# Minibinder design against a SnoaL-like domain-containing protein

Target, a SnoaL-like domain-containing protein: MRHRDLIDAFYRAYNAGQAEAAVALYAGDGCHVEAASGQARQGHEALLKGLRGFLGMLDGLRFEIARPVRAGAKVVVPYVMHGVMTRDLGAMQARGQIIALHGVHLFEIADGRIVQTTDFWDIDEFKAQVAA

Starting minibinder: SKKEDKELFRLLIILLKAYSSLKNENIKNIVMQDIKSIIKKLKKKGLFDEDFLEVFEEIEEEDKKDKDDDDDFEIITAKEFKELLKEL

Folding the sequences together gives this model.
Amino acid sequence: MRHRDLIDAFYRAYNAGQAEAAVALYAGDGCHVEAASGQARQGHEALLKGLRGFLGMLDGLRFEIARPVRAGAKVVVPYVMHGVMTRDLGAMQARGQIIALHGVHLFEIADGRIVQTTDFWDIDEFKAQVAA
Amino acid sequence: SKKEDKELFRLLIILLKAYSSLKNENIKNIVMQDIKSIIKKLKKKGLFDEDFLEVFEEIEEEDKKDKDDDDDFEIITAKEFKELLKEL
């Protein structure tokens, strides 16, 4: 699959809440890394479990992306993640807060598949929006 | 190798773009640590001194010639790379 087709399919799956479709774009040993904590989920089973939880977190969850930037097999995508908080997240109570979280995805691609995603975002931005 | 060196430059390019695109200082500082690590590696190889542009121009040319990718990707130019480095 072409690099641009992978990026488009990734966000199409994310924006449709289709965790299985998104995970299918990864290599069998592909991984996702949270840059702030360094936590990684590797392989389709771990990716799927994590993504099902994530994509169900906000109502109407939707990634609005800027034009992707490529250097060889690496792609960076600045985004804004939109959604509405209608379900509690631990001690953070849902009151219908409108979320617009700024971040960046870094993709590493090989053989027409995603080898790694790295997600860069700030928990303090999210906490501030939840507390508003 | 020259291929490995180009991959280090490609990673630097992408991380600089990530850094410039992020809004919040905590996450920008995390990216900056990675950027500094790569610059240190390139300097150790003698690739980040005065003449790194030669390697960059080869990368830019190679990446722009990829016929399997559409115009929908942005490719960072040497001028943009220099401007991104000034933010450091």

All structures and changes in binding described here are predicted, and none has been measured.

## Trial 1: Q33K+D68E

Q33K+D68E is predicted to leave binding about the same. Position 33, in helix 2, makes no stable contact with either side chain. Loop residue Asp68 has a backbone hydrogen bond to target Arg2, whereas Glu68 only grazes Arg2 and His3, so that bond appears dispensable. The starting design remains the template.

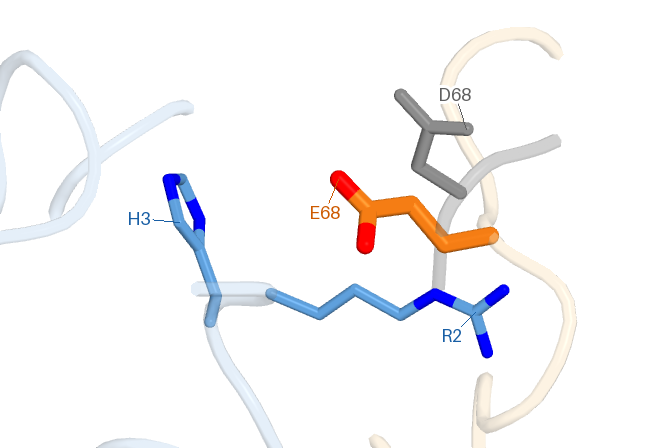
D68E beside target Arg2 and His3, with the old side chain gray, the new one orange and target residues blue. These views use one predicted model apiece and draw its polar contacts as dashes; the discussion ignores those that don't recur across predictions.

## Trial 2: D68N+D69E

D68N+D69E is expected to make little difference and is not kept. In the binder's loop, Asn68 retains the bond to target Arg2, while the longer Glu69 reaches target His3 and Arg70. The loss of binder Asp71's backbone hydrogen bond to target Arg67 may offset this gain.

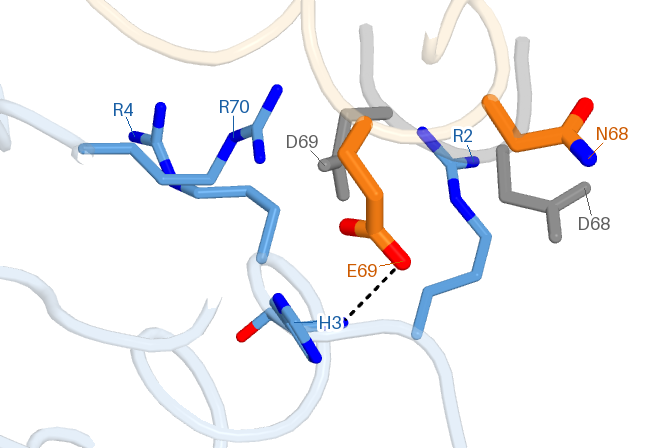
D68N+D69E near target Arg2, His3, Arg4 and Arg70.

## Trial 3: L11D+I14Y+D63T

L11D+I14Y+D63T is predicted to weaken binding greatly. In the template, helix 1 residues Leu11 and Ile14 lie against the target's strands around Lys74 and Val76, and Asp63 in helix 3 bonds to target Arg70 and Gly72. The variant cannot be placed reliably. Charge and bulk on a hydrophobic helix face are plausible causes.

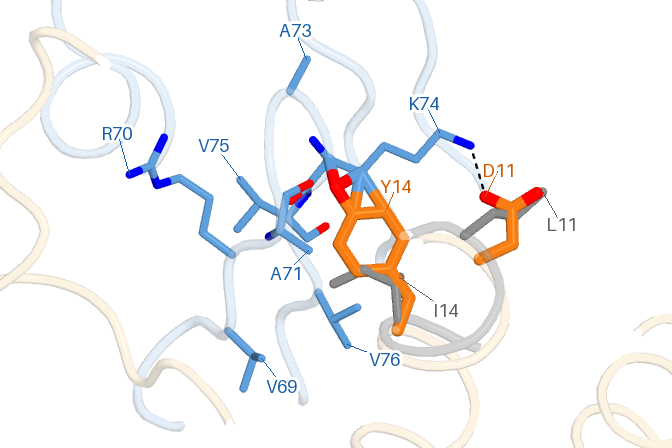
L11D+I14Y against the target stretch from Val69 to Val76.

## Trial 4: N24R+I27V+D72Y

N24R+I27V+D72Y is expected to help and becomes the template. Loop residue Arg24 trades a hydrogen bond to target Glu125 for a salt bridge with Asp122. The smaller Val27, in helix 2, still meets target Trp121. Loop residue Tyr72 gives up aspartate's backbone bonds but covers target Ile7 and Pro68 and hydrogen-bonds to Asp8. Charge pairing and added packing may both contribute, though neither is isolated.

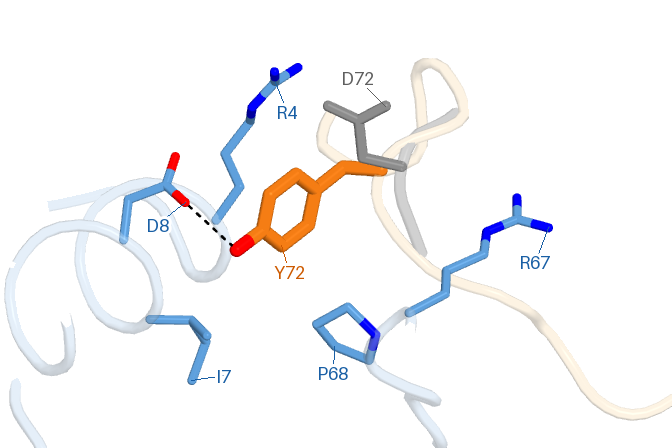
D72Y among target Arg4, Ile7, Asp8, Arg67 and Pro68.

## Trial 5: A18L+R24Q+I76N

A18L+R24Q+I76N is expected to hurt badly, and no dependable complex emerges. Ala18 in helix 1 sits just off target Val76 and Val104, where leucine may not fit. Binder Gln24 cannot keep the salt bridge, and Asn76 puts a polar group where the loop's isoleucine meets target Val69.

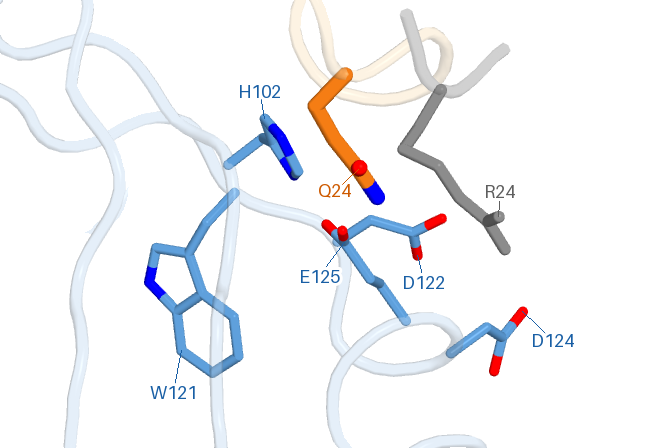
R24Q laid onto the template's pose, near target His102, Asp122 and Glu125.

## Trial 6: I13L+R24K+Y72V

With I13L+R24K+Y72V, binding is predicted to weaken. Leu13 in helix 1 loosens against target Ala71, and binder Lys24 shifts its salt bridge to target Glu125. Binder Val72 keeps target Arg4 but loses Ile7, Asp8 and Pro68. Packing also shifts along helix 1, so the cause is unresolved.

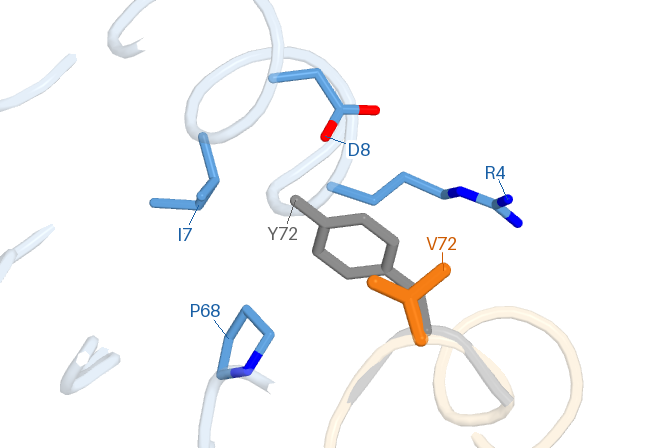
Y72V beside target Arg4, Ile7, Asp8 and Pro68.

## Trial 7: D63E+D69N

D63E+D69N brings no clear predicted change, and the template stands. Binder Glu63 replaces a backbone bond to target Arg70 with a salt bridge, while binder position 69 stays marginal. An exposed ion pair may gain little over contact with water.

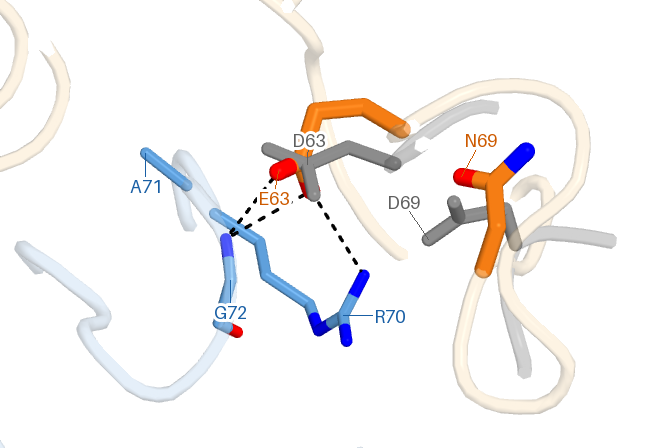
D63E+D69N near target Arg70, Ala71 and Gly72.

## Trial 8: I14V+A18G

I14V+A18G is predicted to strengthen binding and is carried into the template. Both mutations shrink the face of helix 1. Val14 releases target Val75 and Leu106, while Gly18, like alanine, hardly reaches the target. Binder Leu11 now meets target Leu106 and Glu108, although binder Arg24 loses target Asp122. Less bulk may let the helix settle better on the strands.

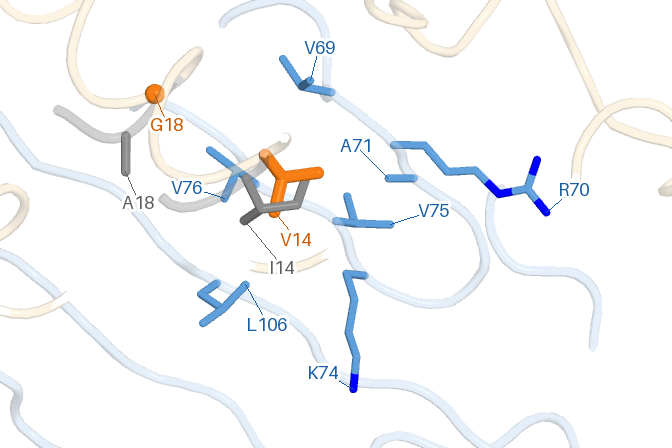
I14V+A18G facing target Val69, Lys74, Val76 and Leu106.

## Trial 9: Y19W+D34E

Y19W+D34E is expected to be neutral and is set aside. Neither aromatic residue at position 19 in helix 1 engages the target steadily, and either acid at position 34 in helix 2 rests against target Phe120.

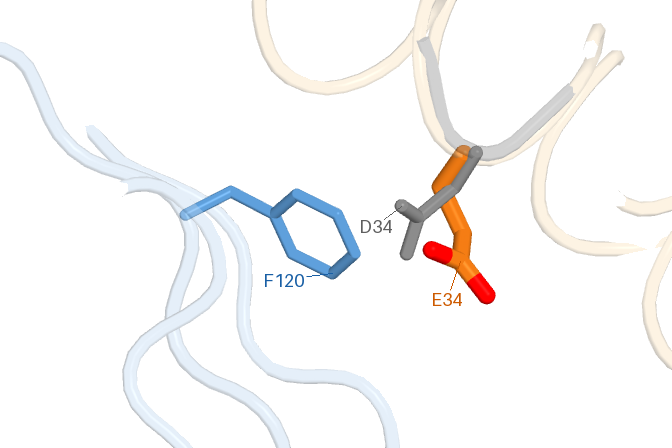
D34E beside target Phe120.

## Trial 10: L22Y+F73E

L22Y+F73E is predicted to weaken binding sharply. Loop residue Phe73 nestles among target His3, Arg4, Ile7, Pro68, Arg70 and Val75. Glutamate keeps only Arg70, and its salt bridge probably cannot repay the lost packing. Tyr22, in the loop after helix 1, exchanges target Gly103 for Pro78 and may add to the cost.

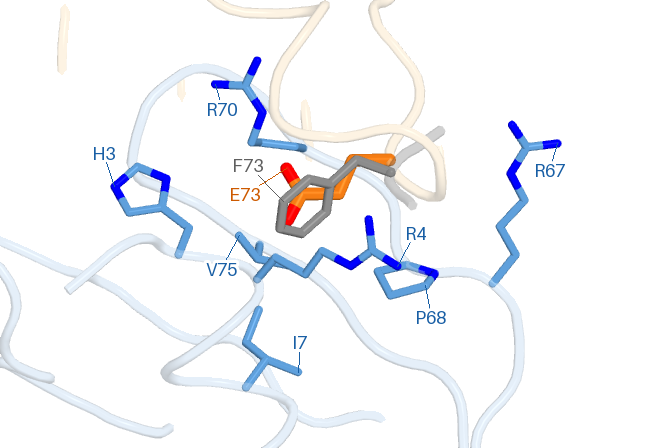
F73E among target His3, Arg4, Ile7, Pro68, Arg70 and Val75.

## Trial 11: S21N+D63F

S21N+D63F is expected to hurt severely. At the end of helix 1, Asn21 loses serine's contact with target Pro78. Binder Phe63 leans on target Arg70 but gives up the hydrogen bond to Gly72's backbone. That bond may help position the binder, though either mutation could be responsible.

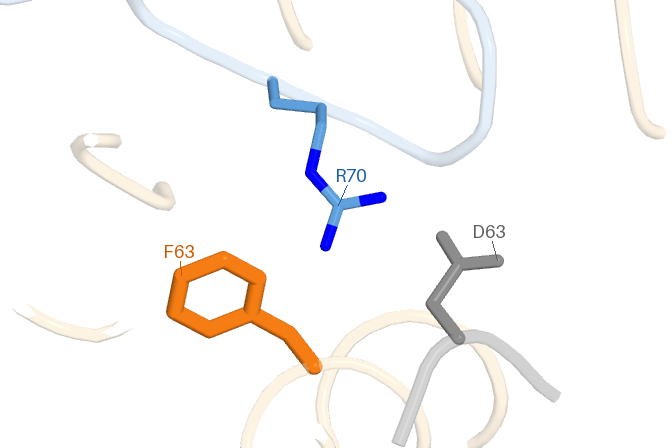
D63F beside target Arg70, with the old binder laid onto the new pose.

## Trial 12: R24N+V27L+Y72D

Under R24N+V27L+Y72D, predicted binding holds level, so the template stays. Binder Asn24 hydrogen-bonds to target Asp122 in place of a salt bridge to Glu125, and binder Asp72 retains only target Arg4. The binder's larger Leu27 adds target His102 and Gly103, possibly compensating.

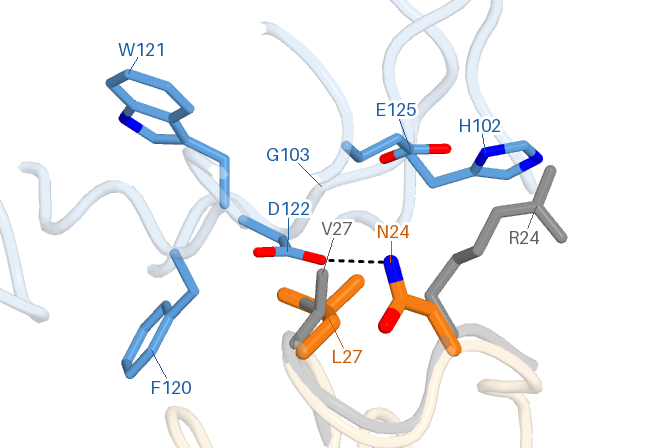
R24N+V27L near target His102, Phe120, Trp121, Asp122 and Glu125.

## Trial 13: D51N+Y72D

D51N+Y72D is expected neither to help nor to hurt, and is not adopted. Loop position 51 has no stable contact either way. Binder Asp72 replaces the ring's packing with a backbone bond to target Arg4 and a salt bridge to Arg67, suggesting that this basic patch accepts either chemistry.

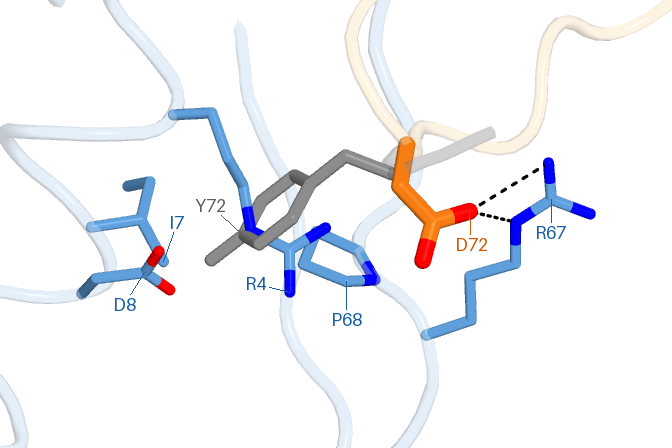
Y72D among target Arg4, Ile7, Asp8, Arg67 and Pro68.

## Trial 14: R10T+D34E+D71Q

R10T+D34E+D71Q is predicted to weaken binding. Thr10 in helix 1 still meets target Ala71 and Lys74, binder Glu34 stays on target Phe120, and loop residue Gln71 remains peripheral. These contacts do not explain the result, although elsewhere binder Val27 loses target Phe120 and Trp121.

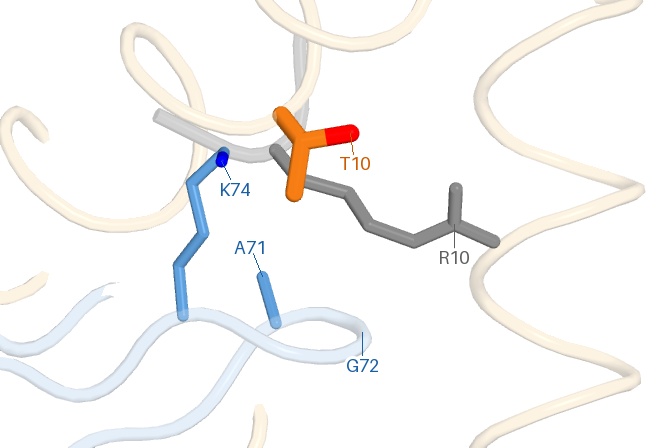
R10T beside target Ala71, Gly72 and Lys74.

## Trial 15: S21L+Y72D+E74Q

S21L+Y72D+E74Q leaves expected binding much as it is, and the template is unchanged. Binder Leu21 keeps target Pro78, and binder Asp72 again bonds to target Arg4. Loop residue Gln74 preserves the backbone pairing with target Pro68 and Arg70, which seems not to need a charged side chain.

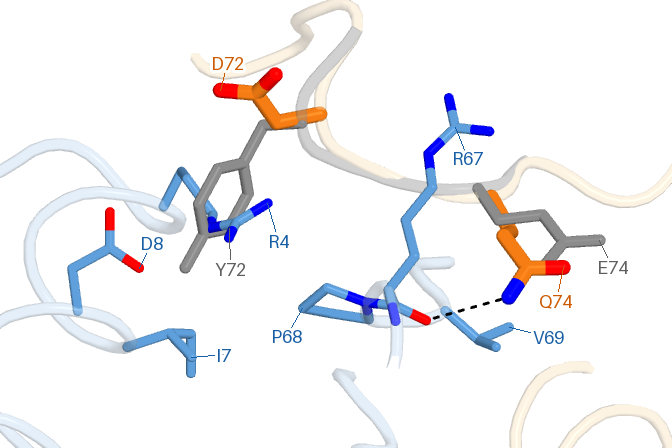
Y72D+E74Q near target Arg4, Arg67, Pro68 and Val69.

## Trial 16: F73E+I76T

F73E+I76T is expected to hurt. Binder Glu73 pairs with the backbone of target Pro68 and touches Val69, but loses the ring's broad packing. Binder Thr76 lets go of target Val69. This second setback involving F73E suggests that the ring matters, though neither trial tests it alone.

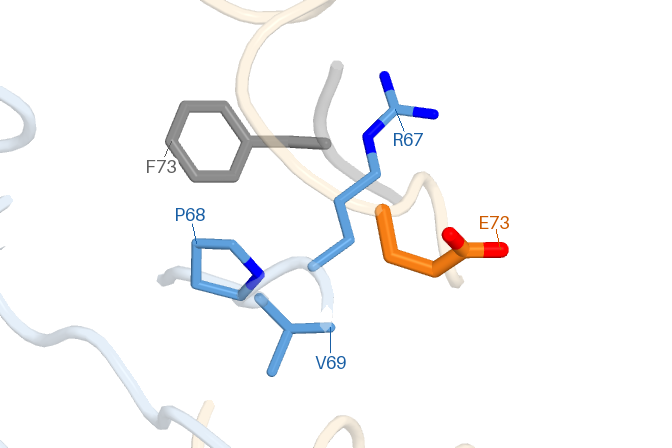
F73E near target Arg67, Pro68 and Val69, with the old binder laid onto the new pose.

## Trial 17: E7K+D71S

For E7K+D71S, the prediction is weaker binding. Glu7 in helix 1 forms a salt bridge with target Lys74, whereas lysine puts like charges together. That reversal is the likelier cause, since binder Ser71 gains a backbone hydrogen bond to target Arg67.

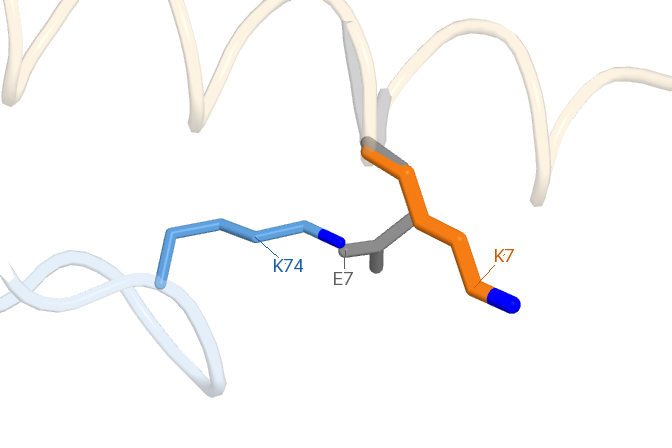
E7K beside target Lys74.

## Trial 18: E7D+R10Y+S21D

E7D+R10Y+S21D is predicted to weaken binding. Binder Asp7 keeps the salt bridge to target Lys74, and binder Tyr10 adds target Gly72. The binder's Asp21 loses target Pro78, perhaps because charge suits that nonpolar ring poorly, though the mutations are not separated.

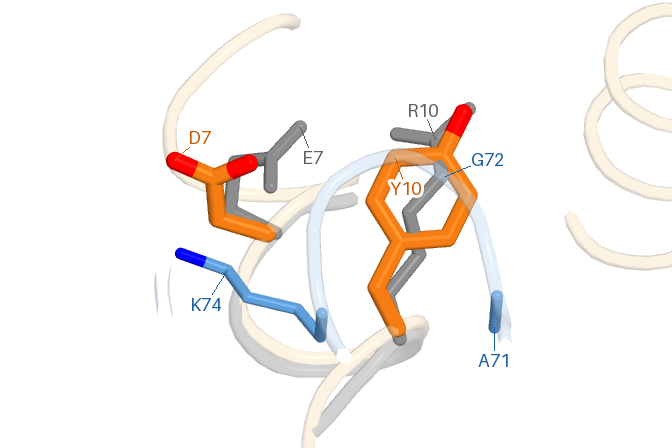
E7D+R10Y beside target Ala71, Gly72 and Lys74.

## Final design: I14V+A18G+N24R+I27V+D72Y

The best design combines trials 4 and 8. It has a confidently modelled interface and is predicted to bind more strongly than the start.

Final sequence: SKKEDKELFRLLIVLLKGYSSLKRENVKNIVMQDIKSIIKKLKKKGLFDEDFLEVFEEIEEEDKKDKDDDDYFEIITAKEFKELLKEL

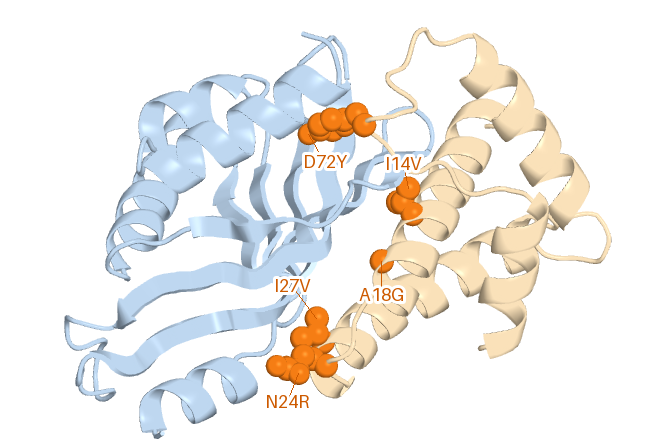
The final complex, with the target pale blue, the binder pale orange and side chains that differ from the start as orange spheres.

## What this target wants from a binder

The predictions favor a compact, nonpolar helix face against the target's strands: binder Leu11, Val14 and a very small residue at 18, with an acid at 7 opposite target Lys74. Serine or leucine at binder position 21 keeps contact with target Pro78, and an aliphatic residue at binder position 27 covers target Phe120 and Trp121.

They also favor an acid at binder position 63 for the backbone of target Gly72. In the binder's later loop, Phe73 fills the site around target Ile7 and Pro68, position 74 supplies backbone pairing, and Ile76 covers target Val69. Binder position 72 accepts tyrosine or aspartate, and positions 68 and 69 tolerate conservative changes.

Judging from combined mutations, the binder should avoid positive charge at 7, acids at 11, 21 or 73, added bulk at 14 and 18, loss of the acid at 63, and polar residues at 76.